Mutating a nanobody against an AbiEii/AbiGii family nucleotidyl transferase

The target is a nucleotidyl transferase AbiEii/AbiGii toxin family protein from an Actinomycetes bacterium.

Target sequence: MKTSIAGEPWEELFDLAVGLIDHVSLNSKVEWSFGGGTVLMFRLNHRRSKDIDIFIADQQLLGMFSPRLHDYVHALTASYSEEVQAIKLQFPMGEIDFIVAESLTQTPFEKSEVRGRPVMLETPAEIIAKKLWHRGHLATGRDLFDLAAVAAHDPALLRGAKISMQKNAETFLYQCRVRERVIRAQYEAIDTLDFHLSYEDSMELARSMLSPLISSQ

Starting nanobody, numbered sequentially along the chain: QVQLQESGGGLVQAGGSLRLSCAASGTIRNINLMGWYRQAPGKERELVAGIYGQSYPYYADSVKGRFTISRDNAKNTVYLQMNSLKPEDTAVYYCAVRLRSLRRVGVLQIYWGQGTQVTVSS

Computed backbone of the complex, before any changes:
């Protein structure tokens, strides 16, 4: 049982996610993009990531991806959670999230092809902007790792995200300080690929990117 | 698609220095990592030093402070300056380039040089 080129968890989850989008698209116009940690993995090869994050512009379409409301979703999985702005579907190989969110940056995605499908892939700026904007007050080791990986790869990639990161820049750094033991444990448990940086050095990179935003408020 | 030409290996006394170079040619875009791996007899290939993204250097703990990686972007060439060499640094050193294609994501592409022998005598 080798998981060499084909059969990676994200590949199976991606095919399932796009299949659902295709089904909904038969009767609705679905504007969507592919983002989150797995797209950062495509761009940076920084850590292993498997979950599929699909961003939808239209709130009215979110329910179309609910296993509670639709048999075509329930047939794929009965294990899910439903939030005001997201539906999260659980599968043995990982999770598919359908998330309602607006673009936060001026260049939020780029055309690409994933597994033979045309896809709008979020840029590193958009991905980090969303992490800090929506979840910065709930800082995690993985969010720290992703921020540090983008900054180490090329800090210019974060230029378009500065306004969005400003919202929770102070809170993010505060959480990293007061919850250090938990965040460090999460950080050190990450299945890394090309990016290898200690927790301490990653915190220094994060401070260098976020602290100027606090003082400019 | 990518060709890697290594040079600079050889035999050196313990405490000595060597400088490895690796020139990359062909279709080179979206470099995630460019650097050096090594493999001693009977051991697994290990990452020694690399440049992550545009300019961020990484060093294995066993070589920190002794080895320095640098890149000449105009020539697509990476250099590994190896100082204070020890017999345990003896290995075949491989240049490696990892690329990502934004047009066809999910395809992992790593290119290897032919390897250059480094031998450190005591």
């Amino acid at each position: 049982m080798k998981t060499s080129i084909a059969g990676e968890p994200w590949e199976e989850l991606f095919d399932l996610a796009v299949g659902l989008i295709d089904h909904v698209s038969l009767n609705s116009k679905v504007e969507w993009s592919f983002g989150g940690g797995t797209v950062l993995m495509f761009r940076l090869n920084h850590r292993r990531s498997k979950d599929i994050d699909i961003f939808i512009a239209d709130q009215q379409l979110l329910g179309m991806f609910s296993p509670r409301l639709h048999d075509y979703v329930h047939a794929l999985t009965a294990s899910y959670s439903e939030e005001v702005q997201a539906i999260k579907l659980q599968f043995p190989m990982g999770e598919i999230d359908f998330i309602v969110a607006e673009s936060l940056t001026q260049t939020p995605f780029e055309k690409s092809e994933v597994r033979g499908r045309p896809v709008m892939l979020e840029t590193p700026a958009e991905i980090i902007a969303k992490k800090l904007w929506h979840r910065g007050h709930l800082a995690t080791g993985r969010d720290l790792f992703d921020l540090a990986a983008v900054a180490a790869h090329d800090p210019a990639l974060l230029r378009g995200a500065k306004i969005s990161m400003q919202k929770n820049a102070e809170t993010f750094l505060y959480q990293c300080r007061v919850r250090e033991r938990v965040i460090r444990a999460q950080y050190e448990a990450i299945d890394t690929l090309d990016f290898h940086l200690s927790y301490e050095d990653s915190m220094e990179l994060a401070r260098s990117m976020l602290s100027p935003l606090i003082s400019s408020q | 698609q990518v060709q890697l030409q290594e040079s600079g290996g050889g035999l050196v006394q313990a405490g000595g220095s060597l400088r490895l170079s690796c020139a990359a040619s062909g279709t080179i875009r979206n470099i995630n990592l460019m650097g050096w791996y090594r493999q001693a007899p009977g051991k697994e290939r290990e990452l020694v030093a690399g440049i992550y993204g545009q300019s961020y250097p990484y060093y294995a703990d066993s070589v920190k402070g002794r080895f320095t990686i640098s890149r000449d972007n105009a020539k697509n060439t990476v250099y590994l300056q190896m100082n204070s060499l020890k017999p345990e640094d003896t290995a075949v050193y491989y240049c490696a380039v990892r690329l990502r294609s934004l047009r066809r994501v999910g395809v992992l592409q790593i290119y290897w040089g032919q390897g250059t022998q480094v031998t450190v005598s005591s």

All structures and mutation effects described here come from prediction rather than measurement.

The first design, Y58I in CDR2, outperforms the starting nanobody by a wide margin in silico. The tyrosine lies against target H196, whereas the isoleucine meets neighboring F195. Binder N32 also gains hydrogen bonds to target D194 and the L44 backbone, and binder Y56 reaches target L205, so the smaller aliphatic side chain may let the loops settle more closely. This design becomes the reference.

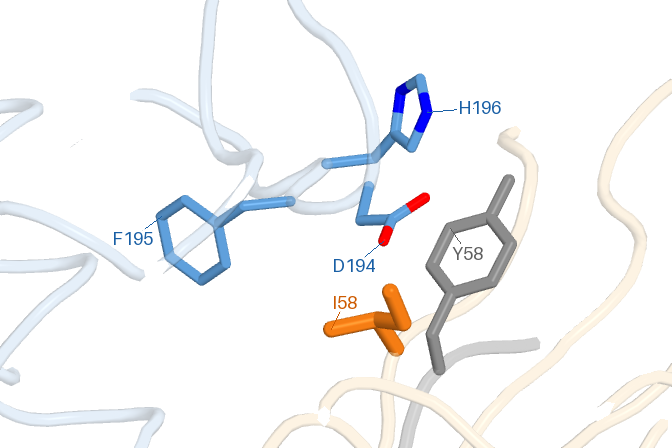
Y58I beside target D194, F195 and H196, with the old side chain in gray, the new one in orange and target residues in blue. These views use one predicted model apiece and draw its polar contacts as dashes; the text counts only contacts that most of the models share.

Q54Y/R100D, in CDR2 and CDR3 respectively, comes out behind the reference in the prediction. Position 54 keeps its backbone hydrogen bond with target H153 but leaves D154, and the aspartate only grazes target R43, against which the arginine packed. Binder contacts with target F195, D201 and L121 also disappear. This design alone cannot tell us which mutation is responsible.

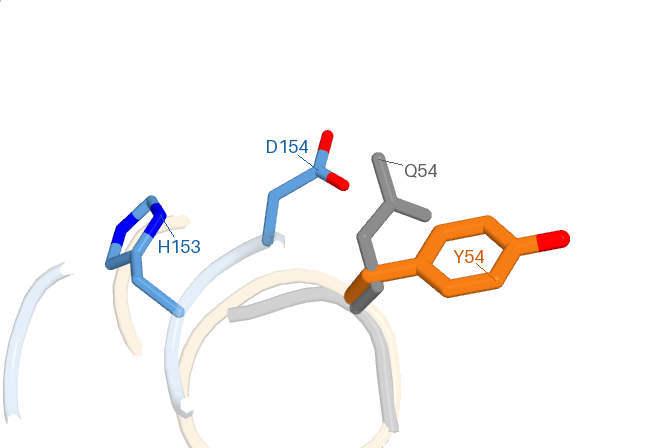
Q54Y with target H153 and D154.

I58E is strongly disfavored by the calculation. Where the isoleucine rested on target F195, there is now no reliable placement of the nanobody to inspect. A carboxylate would plausibly be uncomfortable between that aromatic ring and the target's acidic D194.

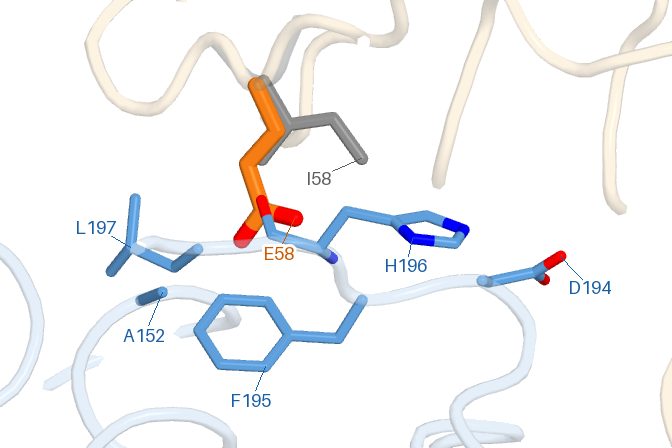
I58E laid onto the earlier design's pose, near target D194, F195 and H196.

R104N, in CDR3, leaves the prediction essentially level, and the reference stays. The arginine only brushes target E113 and the asparagine finds no consistent partner, suggesting that this pair of opposite charges contributes little.

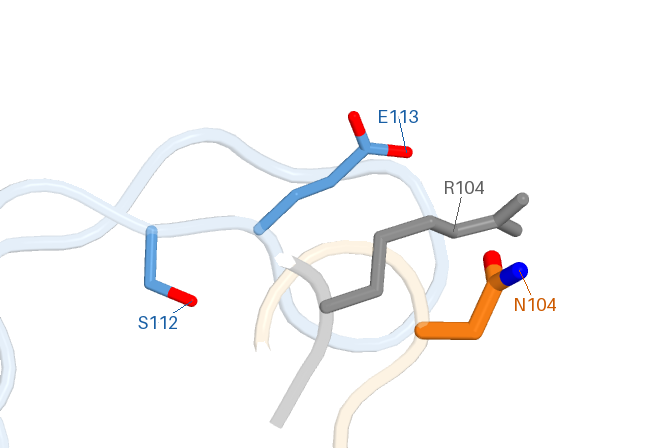
R104N with target S112 and E113.

In CDR1, N32H underperforms in silico. Histidine preserves the asparagine's hydrogen bonds to target H153, D194 and the L44 backbone, so the local contacts do not explain the drop. Binder R98 does stop packing against target D194, perhaps because the larger ring disturbs their shared surroundings.

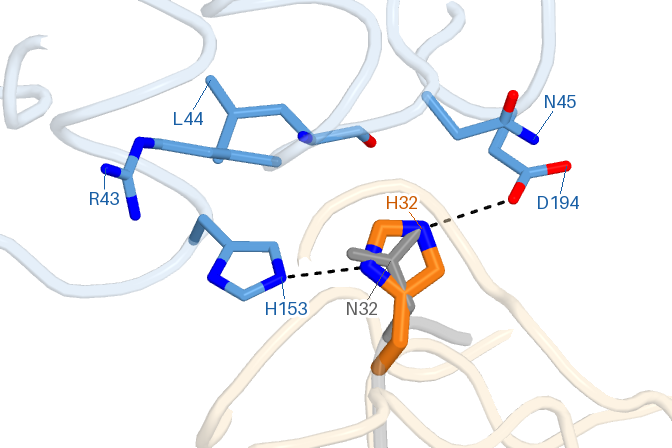
N32H among target L44, H153 and D194.

R98K, in CDR3, comes out ahead in the prediction and becomes the reference. Lysine retains the salt bridge and packing with target D194 while giving up the arginine's contact with target N45. Binder I58 also eases away from target F195. With no contact gained, the reason is unclear, though a slimmer cation may fit more easily here.

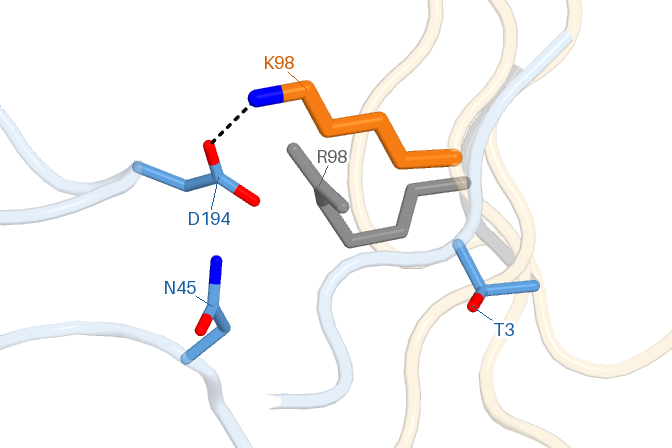
R98K with target T3, N45 and D194.

N32E is computed to be unfavorable. The hydrogen bonds to target L44, H153 and D194 give way to packing against target N45, and the new carboxylate sits close to that of D194. Lost hydrogen bonding and charge repulsion probably both contribute.

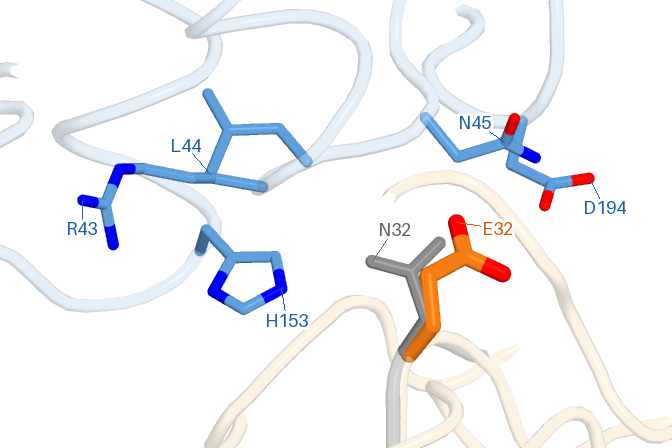
N32E among target L44, N45, H153 and D194.

With I58H, the design falls far behind the reference in the prediction. The isoleucine by now only skims target D194 and H196, while histidine packs against H196 and hydrogen bonds to its backbone. However, binder L33 and framework L47 lose their packing on target D194 and H196, and framework K64 loses its salt bridge to target D201. As with tyrosine, a ring here may engage H196 at the expense of the wider fit.

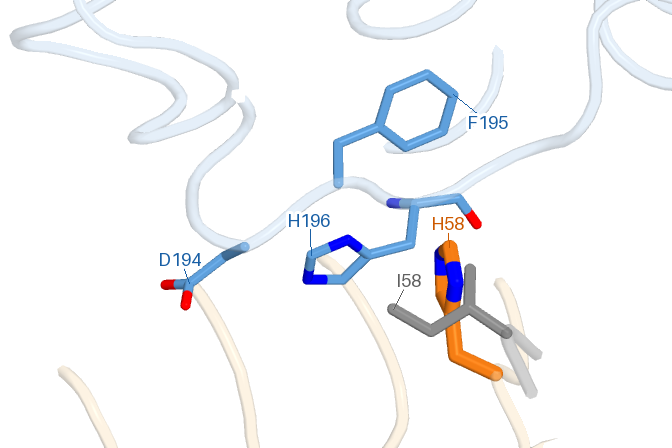
I58H beside target D194, F195 and H196.

The calculation heavily disfavors G53N in CDR2. The glycine lies just within reach of target H153, and the mutant yields no trustworthy arrangement of the complex. There may be no room for a side chain, or the loop may need backbone angles that glycine adopts most easily.

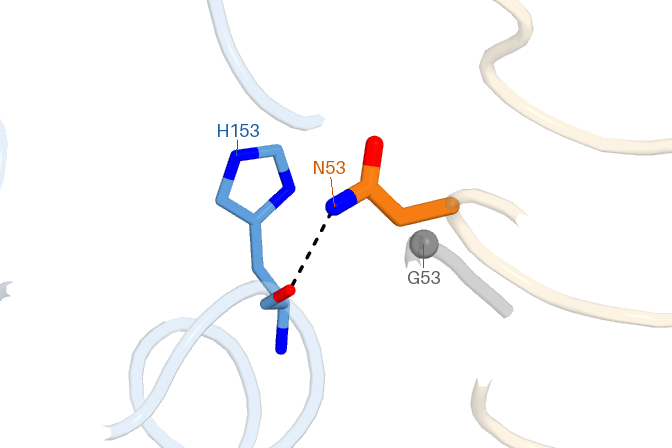
G53N next to target H153.

Y52M, also in CDR2, underperforms severely in silico. The tyrosine nestles among target A152, H153, D194 and F195 and hydrogen bonds to the L44 backbone; with methionine, the binding mode becomes uncertain. A flexible thioether presumably cannot replace a rigid ring tipped with a hydroxyl.

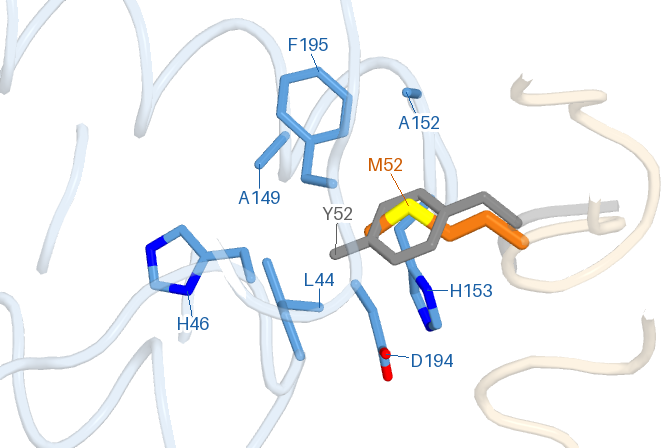
Y52M among target L44, A152, H153, D194 and F195.

I110V, in CDR3, is computed to be about neutral and is not kept. The isoleucine makes only glancing contact with target M1, K2 and S4, and the valine has no lasting contact. A hydrogen bond appears between binder Q54 and target D154, without evident benefit.

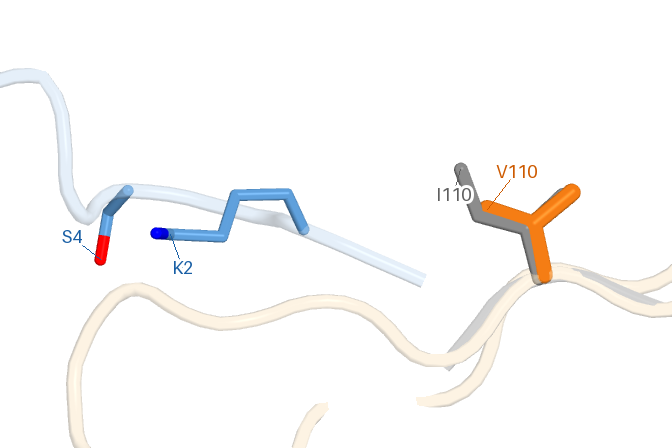
I110V with target K2 and S4.

Y56N/L108Y, spanning CDR2 and CDR3, is disfavored by the calculation. Binder N56 keeps target A152 but no longer reaches L197 and L205. Binder Y108 packs against target N45, as the leucine did, and adds hydrogen bonds to the backbone from F42 through N45. The lost hydrophobic packing may outweigh those bonds, although the mutations are not tested separately.

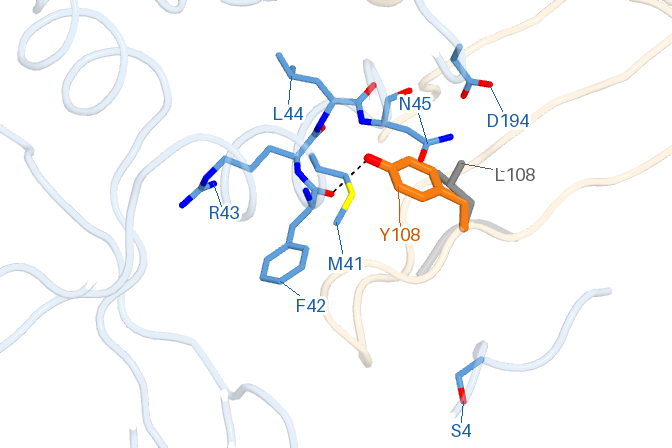
L108Y along target F42, R43, L44 and N45.

L33Y, in CDR1, comes out far behind in the prediction. Either side chain packs against target D194, but with tyrosine, binder N32 loses its hydrogen bonds to target H153 and D194 and picks up the R43 backbone. Extra packing by binder Y52 and I58, on target A149 and F195, does not compensate. The added bulk seems to upset the polar network next door.

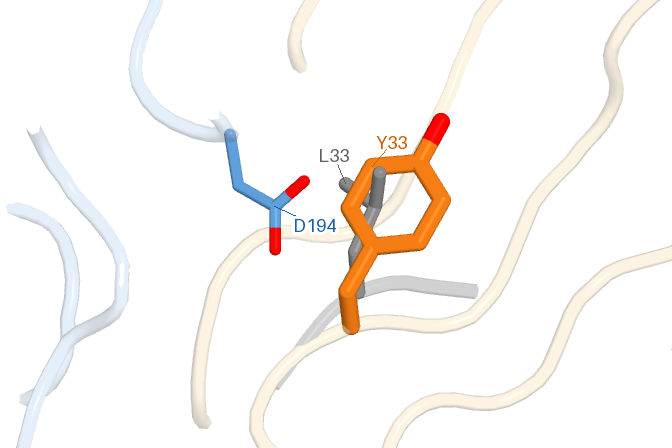
L33Y beside target D194.

The CDR3 pair G106N/L108F outperforms the reference in silico and replaces it. The asparagine packs against target F42, which the glycine hardly reached, and the phenylalanine adds F42 to the leucine's contact with target N45. Fuller coverage of F42 is a plausible explanation, though neither mutation can take the credit alone. Meanwhile, binder V105 loses target L121, and binder R100 brings its charge close to target R43.

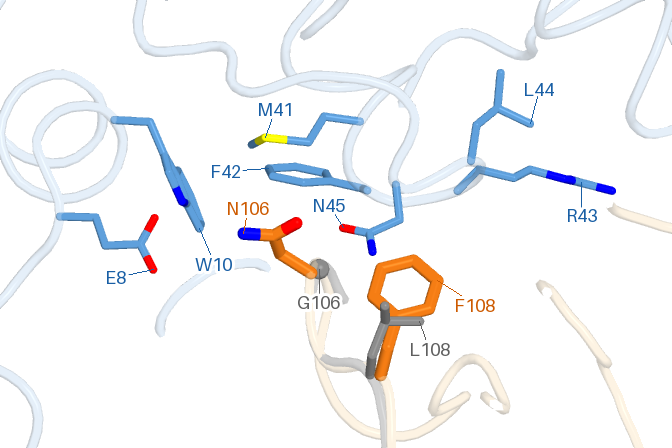
G106N and L108F with target W10, F42 and N45.

R100T, in CDR3, is computed to be unfavorable. Threonine removes the positive charge near target R43, but it also gives up most of the arginine's contact there, and binder F108 slips off target F42. The long side chain's packing appears to be worth more than the repulsion costs.

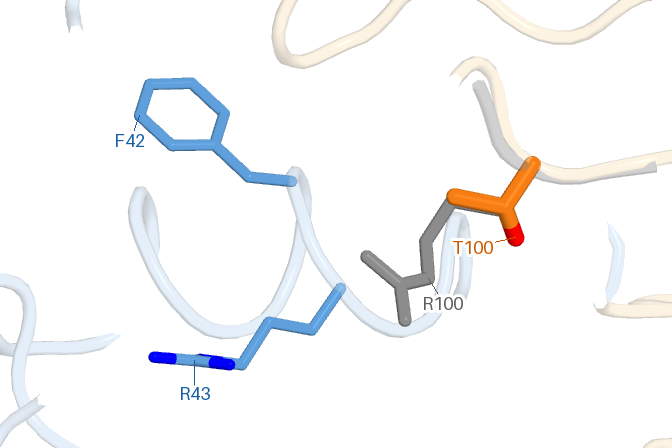
R100T with target F42 and R43.

Q54Y on its own makes no appreciable difference in silico and is not carried forward. Packing against target D154 is lost, while the backbone hydrogen bond with target H153 survives. This points to R100D as the likelier liability in the earlier pair, although the reference has changed since then.

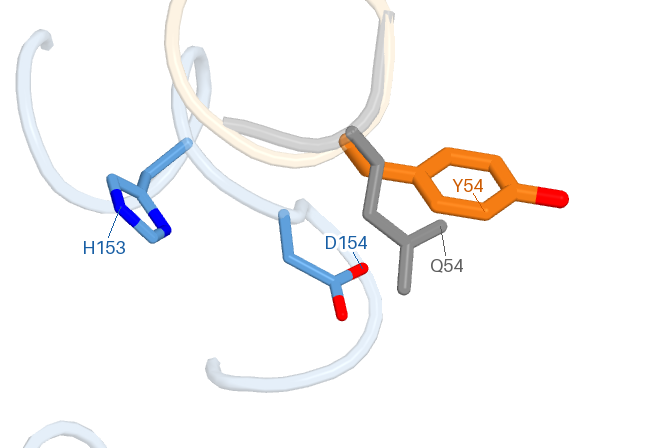
Q54Y beside target H153 and D154.

Y52R is disfavored by a large margin in the calculation, and the nanobody no longer docks convincingly. Arginine is long and can donate hydrogen bonds, but like methionine it lacks the aromatic ring that fits against target A152, H153, D194 and F195. Together, these mutations suggest that the site selects for tyrosine's shape.

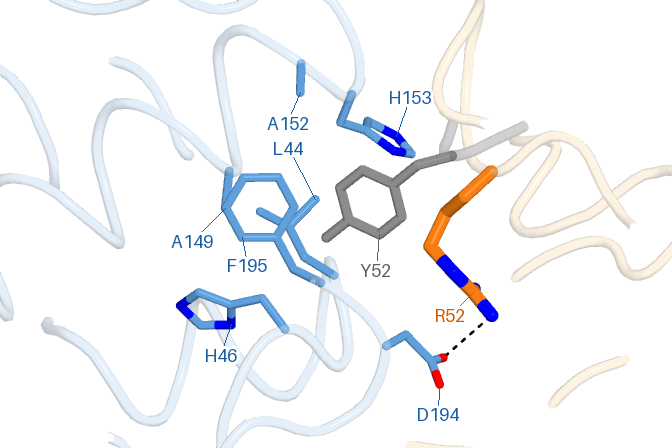
Y52R among target L44, A152, H153, D194 and F195.

N106V underperforms the reference in silico. Valine keeps the contact with target F42 and adds W10, while binder V105 trades target V114 for L121. The branched side chain may shift the loop, but the contacts offer no clear explanation.

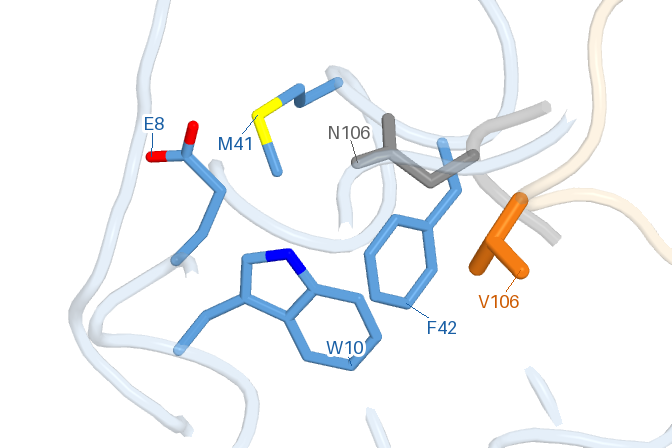
N106V with target E8, W10, M41 and F42.

The best design overall is Y58I/R98K/G106N/L108F, which comes out far ahead of the start and has a confidently predicted interface.

Its sequence is: QVQLQESGGGLVQAGGSLRLSCAASGTIRNINLMGWYRQAPGKERELVAGIYGQSYPIYADSVKGRFTISRDNAKNTVYLQMNSLKPEDTAVYYCAVKLRSLRRVNVFQIYWGQGTQVTVSS

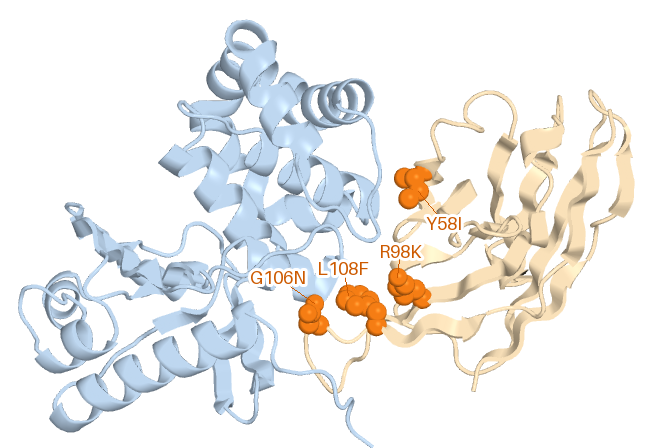
The final complex, with the target in pale blue, the binder in pale orange and side chains that differ from the start as orange spheres.

The predictions favor a binder anchored where target L44, H153, D194 and F195 come together. On the binder, that means tyrosine at 52, glycine at 53, a small neutral hydrogen-bonding asparagine at 32, and leucine rather than tyrosine at 33. Lysine is preferred to arginine at 98 for pairing with target D194. Position 58 does far better with aliphatic isoleucine than with tyrosine, histidine or glutamate, even though its own contact ends up light.

Around this core, the favored design lays Y56 against target L197 and L205, framework L47 and K64 against target H196 and D201, and V105, N106 and F108 around target F42. It also keeps the long R100 against target R43. Binder positions 54, 104 and 110 tolerate the substitutions tried. The predictions argue against acidic residues near target D194, added bulk at binder positions 32, 33 and 53, replacing Y52, shortening R100, and gaining a local contact at the expense of the surrounding ones.